# Fitting a helical minibinder to a CS domain-containing protein

A phenylalanine sits on a short helix in the acidic tail of the target, a CS domain-containing protein from Ditrysia. With a nearby leucine and methionine, it forms a hydrophobic patch that the 92-residue minibinder meets with helices 1 and 3.

Target sequence: MTSQVTPPSVSWAQRNARIFLTFNVECEKPDINIEPKSITFKGICEPEKKMHEVLIPLYAEVDPKKSMWVNKGRLIEVLLAKEKVDEPYWPSLTSDKKKHHWLKVDFNRWQDEDESGDDLDNMNDMFSDKDMNIQFGGDNEKDDSSSGEEEDLPDIE

Starting binder: SPVEMLRKKVIRVAEMILDIVKEQYKKIYKKYGDRAAKYLKQIEKIIDKLKKLLKELKNGNLSEKELEEMFDRAIKLFQELIVIAKEAKRNN

In silico complex, binder last:
């Protein structure tokens, strides 16, 4: 019997510039990877300490370096920055054009394209928590000759 | 190091906030034009303050406490933008 892969419950909404995603799981050490055309989640989640995992192929590109997530304890909030902001709303979150049982619309955050307002209150909620638990996509630094080396002037002795 | 990791996080938050502030400037100008001039000037001041804060973050040897204070400053500037954006919408 192969190990069962259980996806987390995901809800989503969008604005002109950004996608809001929520992983509706309590997971202490989630492994979240944001790439231009996908986001992956992997973690051992409460209450049964069971592995949850999903790969979400995105409808269009996002910028991982401008995308972030925050573990709120009972859930994990994700903000994905759309790569192209002057284009129409995504017709779906995923590029695979499938209905997924783990994916639903976040009606509390959804705004129609004509009514698309600012996402400022949602982002303020993500930033304003007393616990600065923000994590960014493009997270590590395979290009990290460290910000210091490339941004610092070359000071070769 | 923990301090260098904190520094990078604060820089990225401040850069994200700066991008958002610039987006709001463009949206307000596109929607209201010159009628929103006073709000646009207030947002320009926020942009200038964020740019100065980013210079300090990138060029300074800052302690962990100083980095947390600069994070709070960036968040306060973002909250000022929210107030300005709401006032511009209400009054135009």
């Amino acid at each position: 019997m192969t190990s069962q892969v259980t996806p987390p419950s995901v809800s989503w909404a969008q604005r002109n510039a950004r996608i809001f995603l929520t992983f509706n799981v309590e997971c202490e050490k989630p492994d979240i990877n944001i790439e231009p055309k996908s986001i992956t989640f992997k973690g051992i989640c409460e209450p049964e300490k069971k592995m949850h995992e999903v790969l979400i192929p995105l409808y269009a590109e996002v910028d991982p370096k401008k995308s972030m997530w925050v573990n709120k304890g009972r859930l994990i909030e994700v903000l994905l920055a759309k790569e192209k902001v002057d284009e129409p709303y995504w017709p779906s979150l995923t590029s695979d054009k499938k209905k997924h049982h783990w994916l639903k619309v976040d009606f509390n955050r959804w705004q129609d394209e004509d009514e698309s307002g600012d996402d400022l209150d949602n982002m303020n909620d993500m930033f304003s928590d007393k616990d600065m638990n923000i994590q960014f996509g493009g997270d590590n630094e395979k290009d990290d000759s460290s910000s210091g080396e490339e941004e610092d002037l070359p000071d070769i002795e | 190091s923990p301090v260098e990791m904190l520094r990078k996080k604060v820089i990225r938050v401040a850069e994200m906030i700066l991008d958002i502030v610039k987006e709001q400037y463009k949206k307000i100008y596109k929607k209201y034009g010159d009628r929103a001039a006073k709000y646009l000037k207030q947002i320009e001041k926020i942009i200038d303050k964020l740019k100065k804060l980013l210079k300090e973050l990138k060029n300074g040897n800052l302690s962990e406490k100083e980095l947390e204070e600069m994070f709070d400053r960036a968040i306060k500037l973002f909250q000022e933008l929210i107030v300005i954006a709401k006032e511009a919408k209400r009054n135009n």

All structures and binding effects here are computed, and none has been checked by experiment. Each variant applies its swaps to the reference, the best design so far, and is compared with it.

## The margins and the target's tail loop

What happens when the binder takes R7I/L81E? Predicted affinity is about the same, and the starting design remains the reference. Position 7 has no lasting contact with the target as arginine or isoleucine, and position 81 only grazes target L120 before and after. Such peripheral positions appear to tolerate a change of charge.

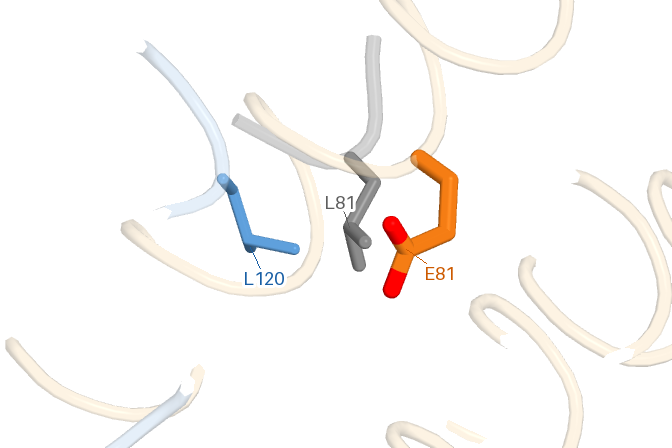
Binder swap L81E beside target L120, with the old side chain gray, the new one orange and the target's residues blue. The close-ups each come from a single predicted structure, whose polar contacts are dashed; a bond that most other predictions lack is treated as absent in the text.

How does reversing a charge on helix 1 with K9E fare? It comes out behind in the prediction. Binder K9 rests against target M132 and hydrogen-bonds to the backbone of I134, whereas E9 merely brushes that loop. Binder R12 also stops packing against target K65. A likely reason is that glutamate cannot donate a hydrogen bond to a backbone carbonyl as lysine can.

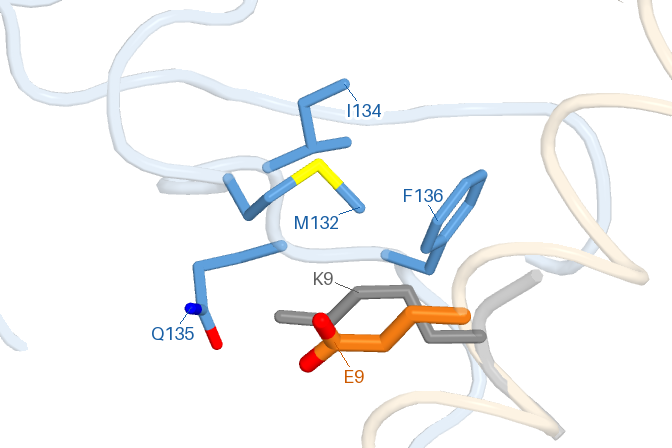
Binder swap K9E with target M132, I134, Q135 and F136.

What does K8I/Q24E do? The pair is predicted to be neutral and is not kept. Binder K8 has only glancing contact with target D144 and S146, so I8 has little to lose. E24 lies against target L120 just as the similarly shaped glutamine does.

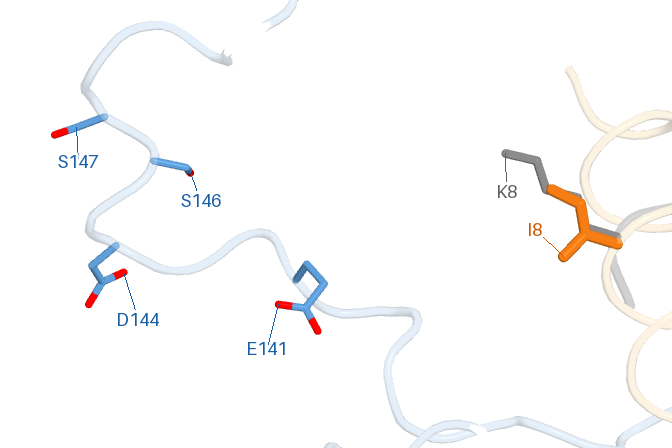
Binder swap K8I with target E141, D144, S146 and S147.

## Around the target's short helix

How does I20T/A85I compare? It finishes level in silico, leaving the reference unchanged. Binder T20 keeps the contact with target M123 and adds a hydrogen bond to target R18, while I85 packs against target L120, which alanine scarcely reaches. Binder R12 loses its packing with target K65. Added contacts alone do not guarantee a better prediction.

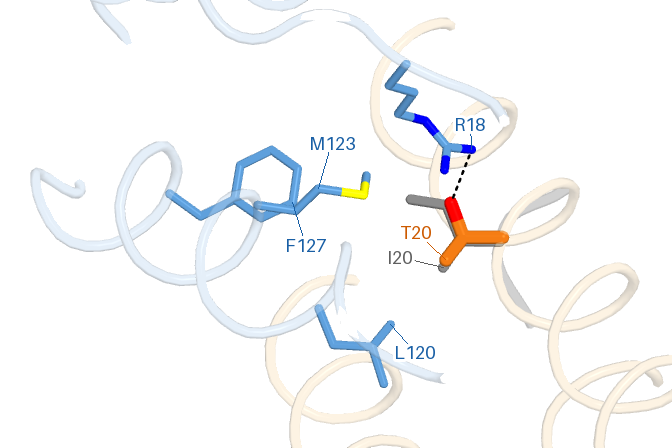
Binder swap I20T with target R18, L120, M123 and F127.

What follows from introducing an aromatic ring with Q24F? Predicted affinity hardly moves, so Q24 stays. F24 covers target D118 as well as L120, binder K27 bonds to the backbone of target G117, and binder L81 settles against L120. The salt bridge from binder K86 to target D121 disappears, perhaps offsetting those gains.

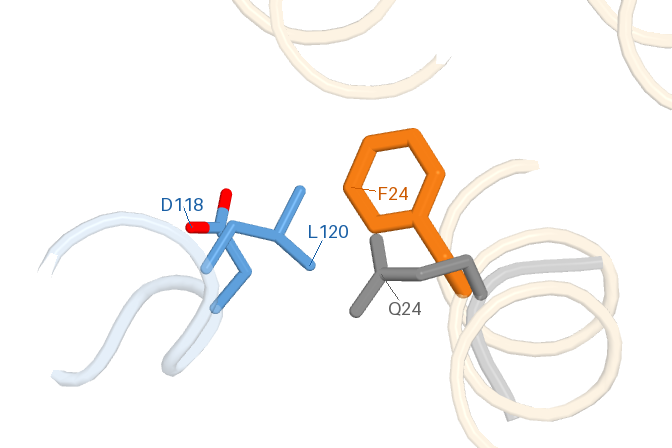
Binder swap Q24F with target D118 and L120.

And what of removing a ring from helix 3 with F78L? This too is neutral in the prediction and is set aside. Binder F78 spans target L120, M123, N124 and F127, of which leucine retains only F127. Helix 1 may compensate, since binder V13 now meets target F127 and binder M16 meets target M123.

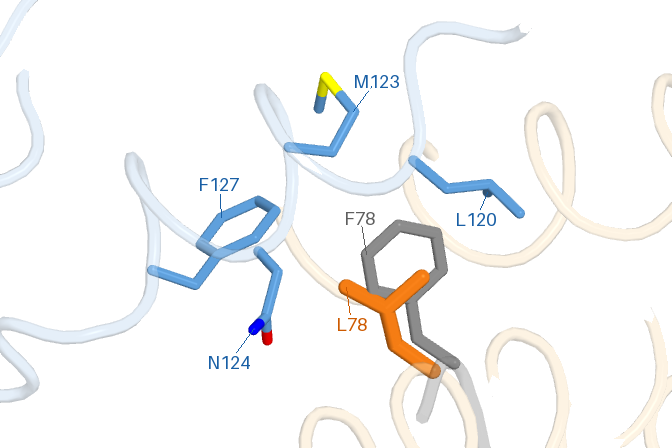
Binder swap F78L with target L120, M123, N124 and F127.

Where does I20Q/I82M land? It comes out ahead in the prediction and becomes the reference. Binder Q20 keeps isoleucine's contact with target M123, reaches L120 and hydrogen-bonds to R18. M82 lies against target L120 and N124, as I82 does. The binder shifts, bringing its V13 onto target F127 while giving up the D19 salt bridge to target K66, M16 packing with F127 and R12 packing with K65.

Glutamine plausibly suits this boundary between charged and hydrophobic surface, offering an amide to the arginine and methylene groups to the patch. Neither swap is tested alone, however, so the credit belongs to the pair.

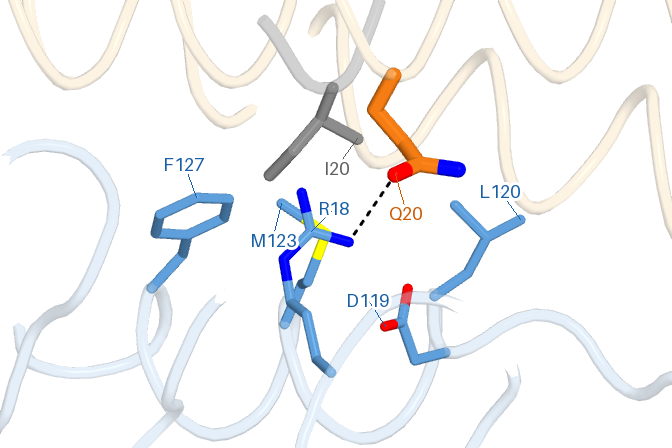
Binder swap I20Q with target R18, D119, L120, M123 and F127.

What is the effect of F78I/Q79R on this new reference? The variant underperforms in silico. Binder R79 preserves glutamine's hydrogen bond to target N124, but I78 only skims target L120, M123 and N124 and no longer reaches F127. Lost packing is the likelier cause, though the arginine may contribute.

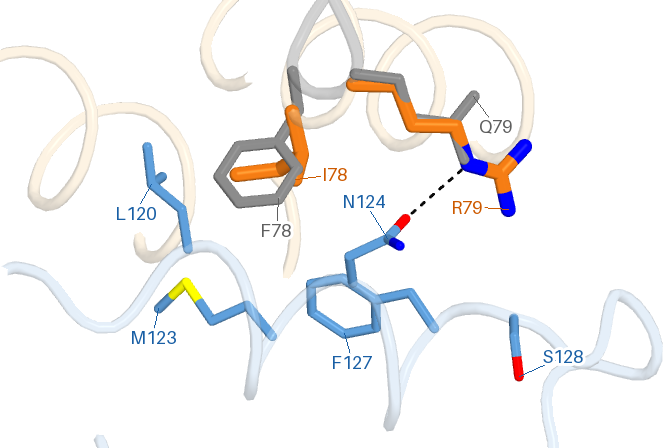
Binder swaps F78I/Q79R with target L120, M123, N124, F127 and S128.

How does Q24E behave by itself? It is predicted to be neutral and is not adopted. Binder Q24 now rests on target D118 and L120. Glutamate keeps the L120 contact but puts a negative charge near D118, apparently at little cost.

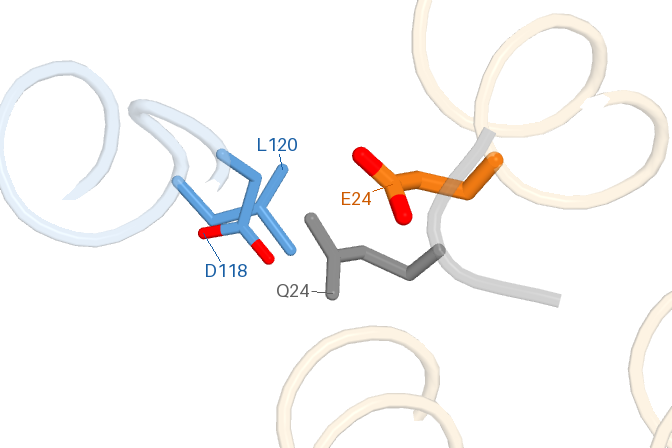
Binder swap Q24E with target D118 and L120.

What does F78L do with Q20 and M82 in place? Predicted affinity is again about the same, and F78 stays. Leucine gives up target L120 but holds M123, N124 and F127, while binder L81 moves onto L120. Branching farther from the backbone than isoleucine, leucine may reach this surface more easily.

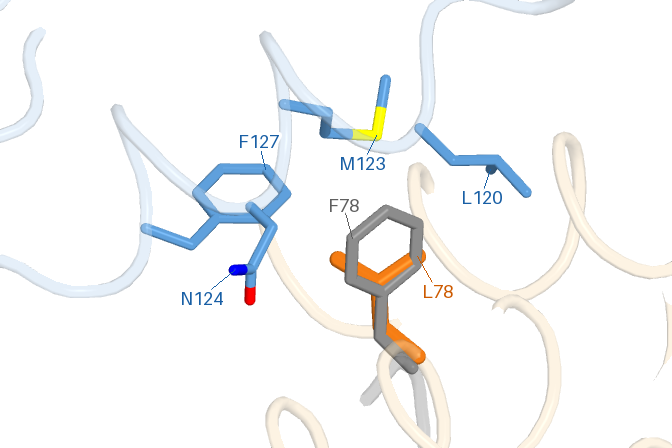
Binder swap F78L with target L120, M123, N124 and F127.

## The middle of helix 1 and its neighbors

What comes of M16I? Predicted affinity is higher, and I16 joins the reference. Both side chains sit against target K66, M68 and F136, so the list of partners does not explain the gain. The pose adjusts, and binder Q24 gains a hydrogen bond to target D118. The less flexible isoleucine may cost less to hold in place, but that is an inference.

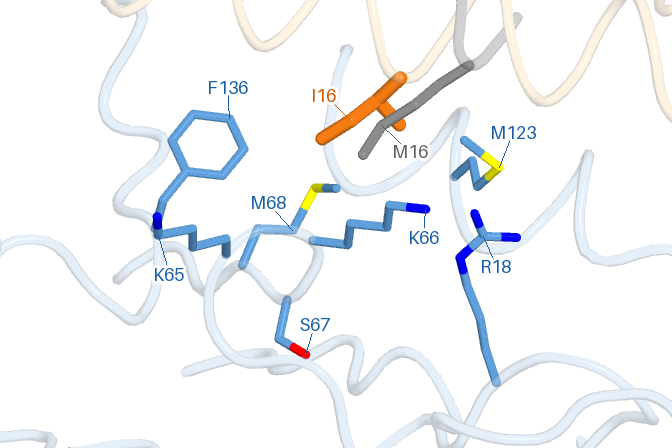
Binder swap M16I with nearby target residues, including K66, M68 and F136.

How does the design respond to L6K/I17W? It falls far behind in the prediction. Binder K6 still contacts target M132, and W17 still contacts target F127. However, binder I75 and F78 both lose F127, and the Q24 hydrogen bond to target D118 goes. The bulky tryptophan may crowd helix 3 away from the ring, although placing a charge beside M132 could also hurt.

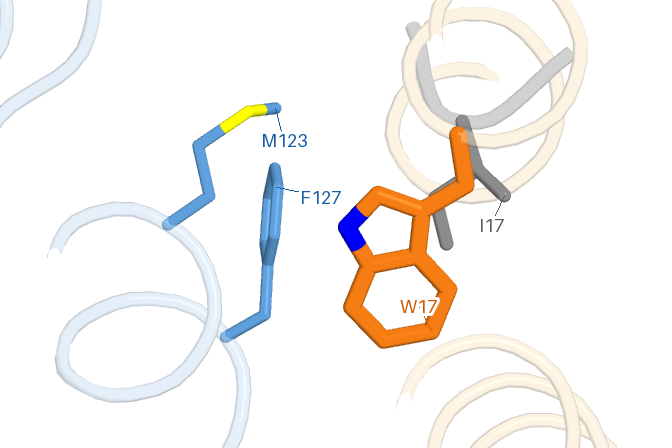
Binder swap I17W with target M123 and F127.

What about D19W/F78V? The pair is predicted to be deleterious. Binder W19 lies against target K66 and A81, where aspartate only grazes K66. V78, though, trades the ring's broad contact for a faint touch on target L120, and binder Q20 and Q24 also come off L120. As with isoleucine, a β-branched residue at 78 seems to lack reach, but again the swap is not isolated.

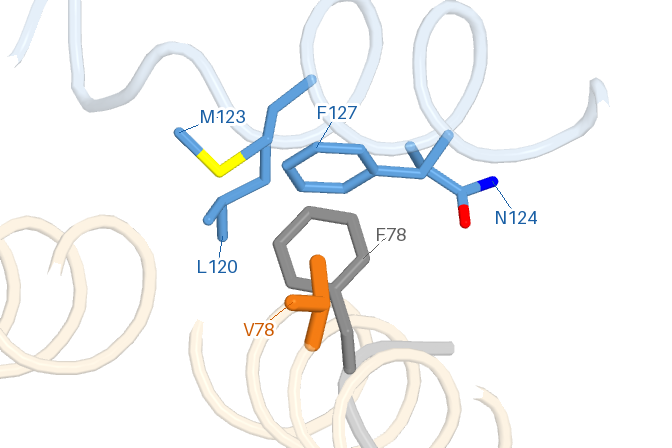
Binder swap F78V with target L120, M123, N124 and F127.

## The rim of the site and target L120

Where does Q24P/M82Q place the design? Its predicted affinity is far lower. Binder P24 still meets target L120 but loses both packing and hydrogen bonding with D118. Q82 keeps target N124 and replaces methionine's packing against L120 with a bond to its backbone. Since glutamate and phenylalanine are tolerated at 24, proline's tendency to disrupt a helix is a reasonable suspect, alongside the loss of hydrophobic contact at 82.

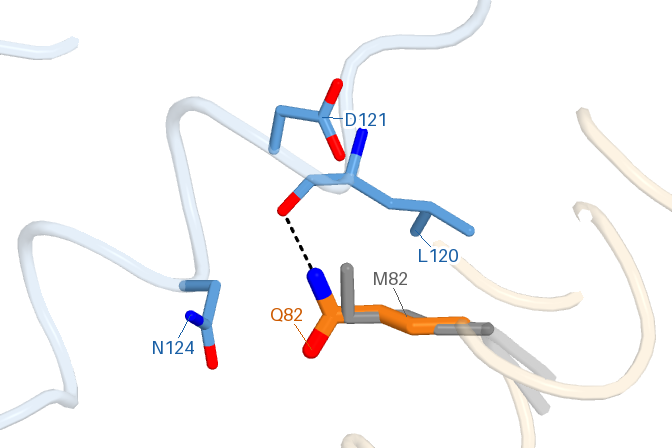
Binder swap M82Q with target L120, D121 and N124.

What changes with L18R/D19Y? The variant scores about level with the reference in silico and is not kept. Binder position 18 goes from no stable contact to a light touch on target L153, and Y19 brushes target R18 and V85 instead of K66. Elsewhere, binder Y25 and K27 pick up target I156 and S116 while Q24 loses its bond to target D118, changes that may cancel.

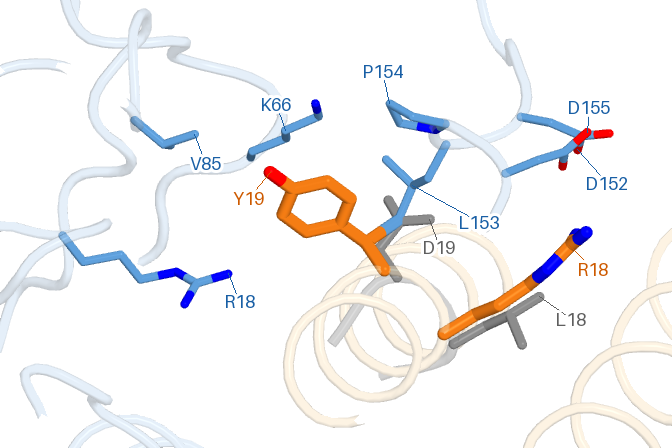
Binder swaps L18R/D19Y with nearby target residues, including R18, K66, V85 and L153.

How does Q24E/A85V fare? It outperforms the reference in silico, and both swaps are kept. Binder E24 lets go of target D118 but stays on L120, and V85 packs against L120 where alanine hardly reaches. In the shifted pose, binder K89 forms a hydrogen bond to target S116 and a salt bridge with D118.

Q24E alone is neutral on an earlier reference, which hints at a role for valine. Yet A85V is never tested alone, and I85 also reaches L120 in a neutral variant, so the gain may depend on the combination and the new K89 contacts.

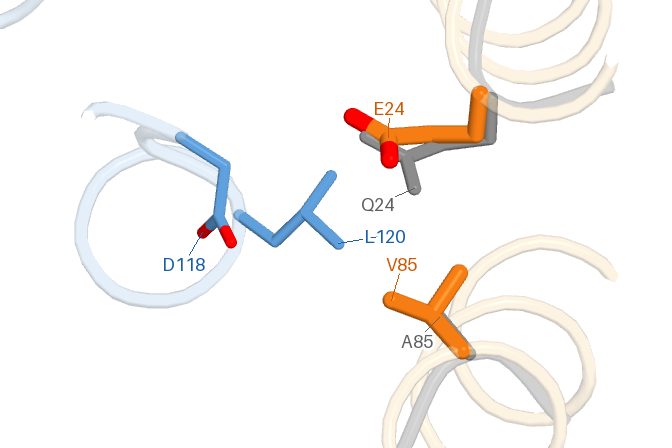
Binder swaps Q24E/A85V with target D118 and L120.

## The whole interface

The best design carries M16I/I20Q/Q24E/I82M/A85V. It scores far above the start in the prediction, and its interface is modeled with confidence.

Final binder: SPVEMLRKKVIRVAEIILDQVKEEYKKIYKKYGDRAAKYLKQIEKIIDKLKKLLKELKNGNLSEKELEEMFDRAIKLFQELMVIVKEAKRNN

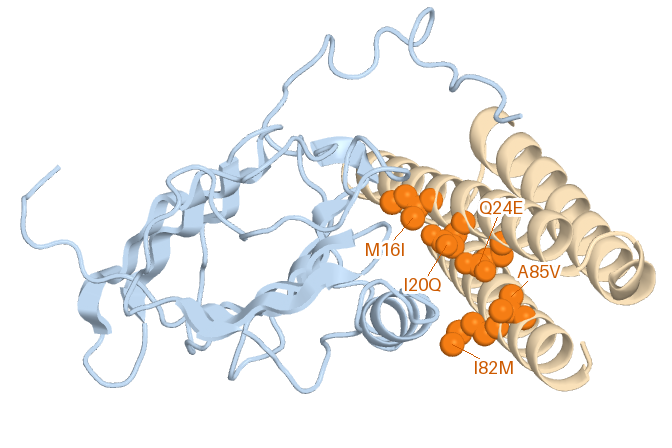
The final complex, with the target pale blue, the binder pale orange and side chains that differ from the start as orange spheres.

The predictions favor a closely fitted hydrophobic surface around target L120, M123 and F127. Binder V13, I17, I75 and F78 surround F127, while M82 and V85 cover L120. Position 78 accepts phenylalanine or leucine. At 16, facing target K66, M68 and F136, isoleucine is preferred to methionine, the only gain traced to a single swap.

Around this core, the favored design places polar side chains. Binder K9 and R12 bond to the backbone of the target's tail loop, Q20 bonds to target R18, Q79 to N124, and K89 pairs with D118. Position 24 tolerates glutamine, glutamate or phenylalanine.

The predictions disfavor glutamate at 9. With less certainty, because the swaps come in pairs, they also argue against isoleucine or valine at 78 and, by the widest margins, against tryptophan at 17 with lysine at 6, and proline at 24 with glutamine at 82.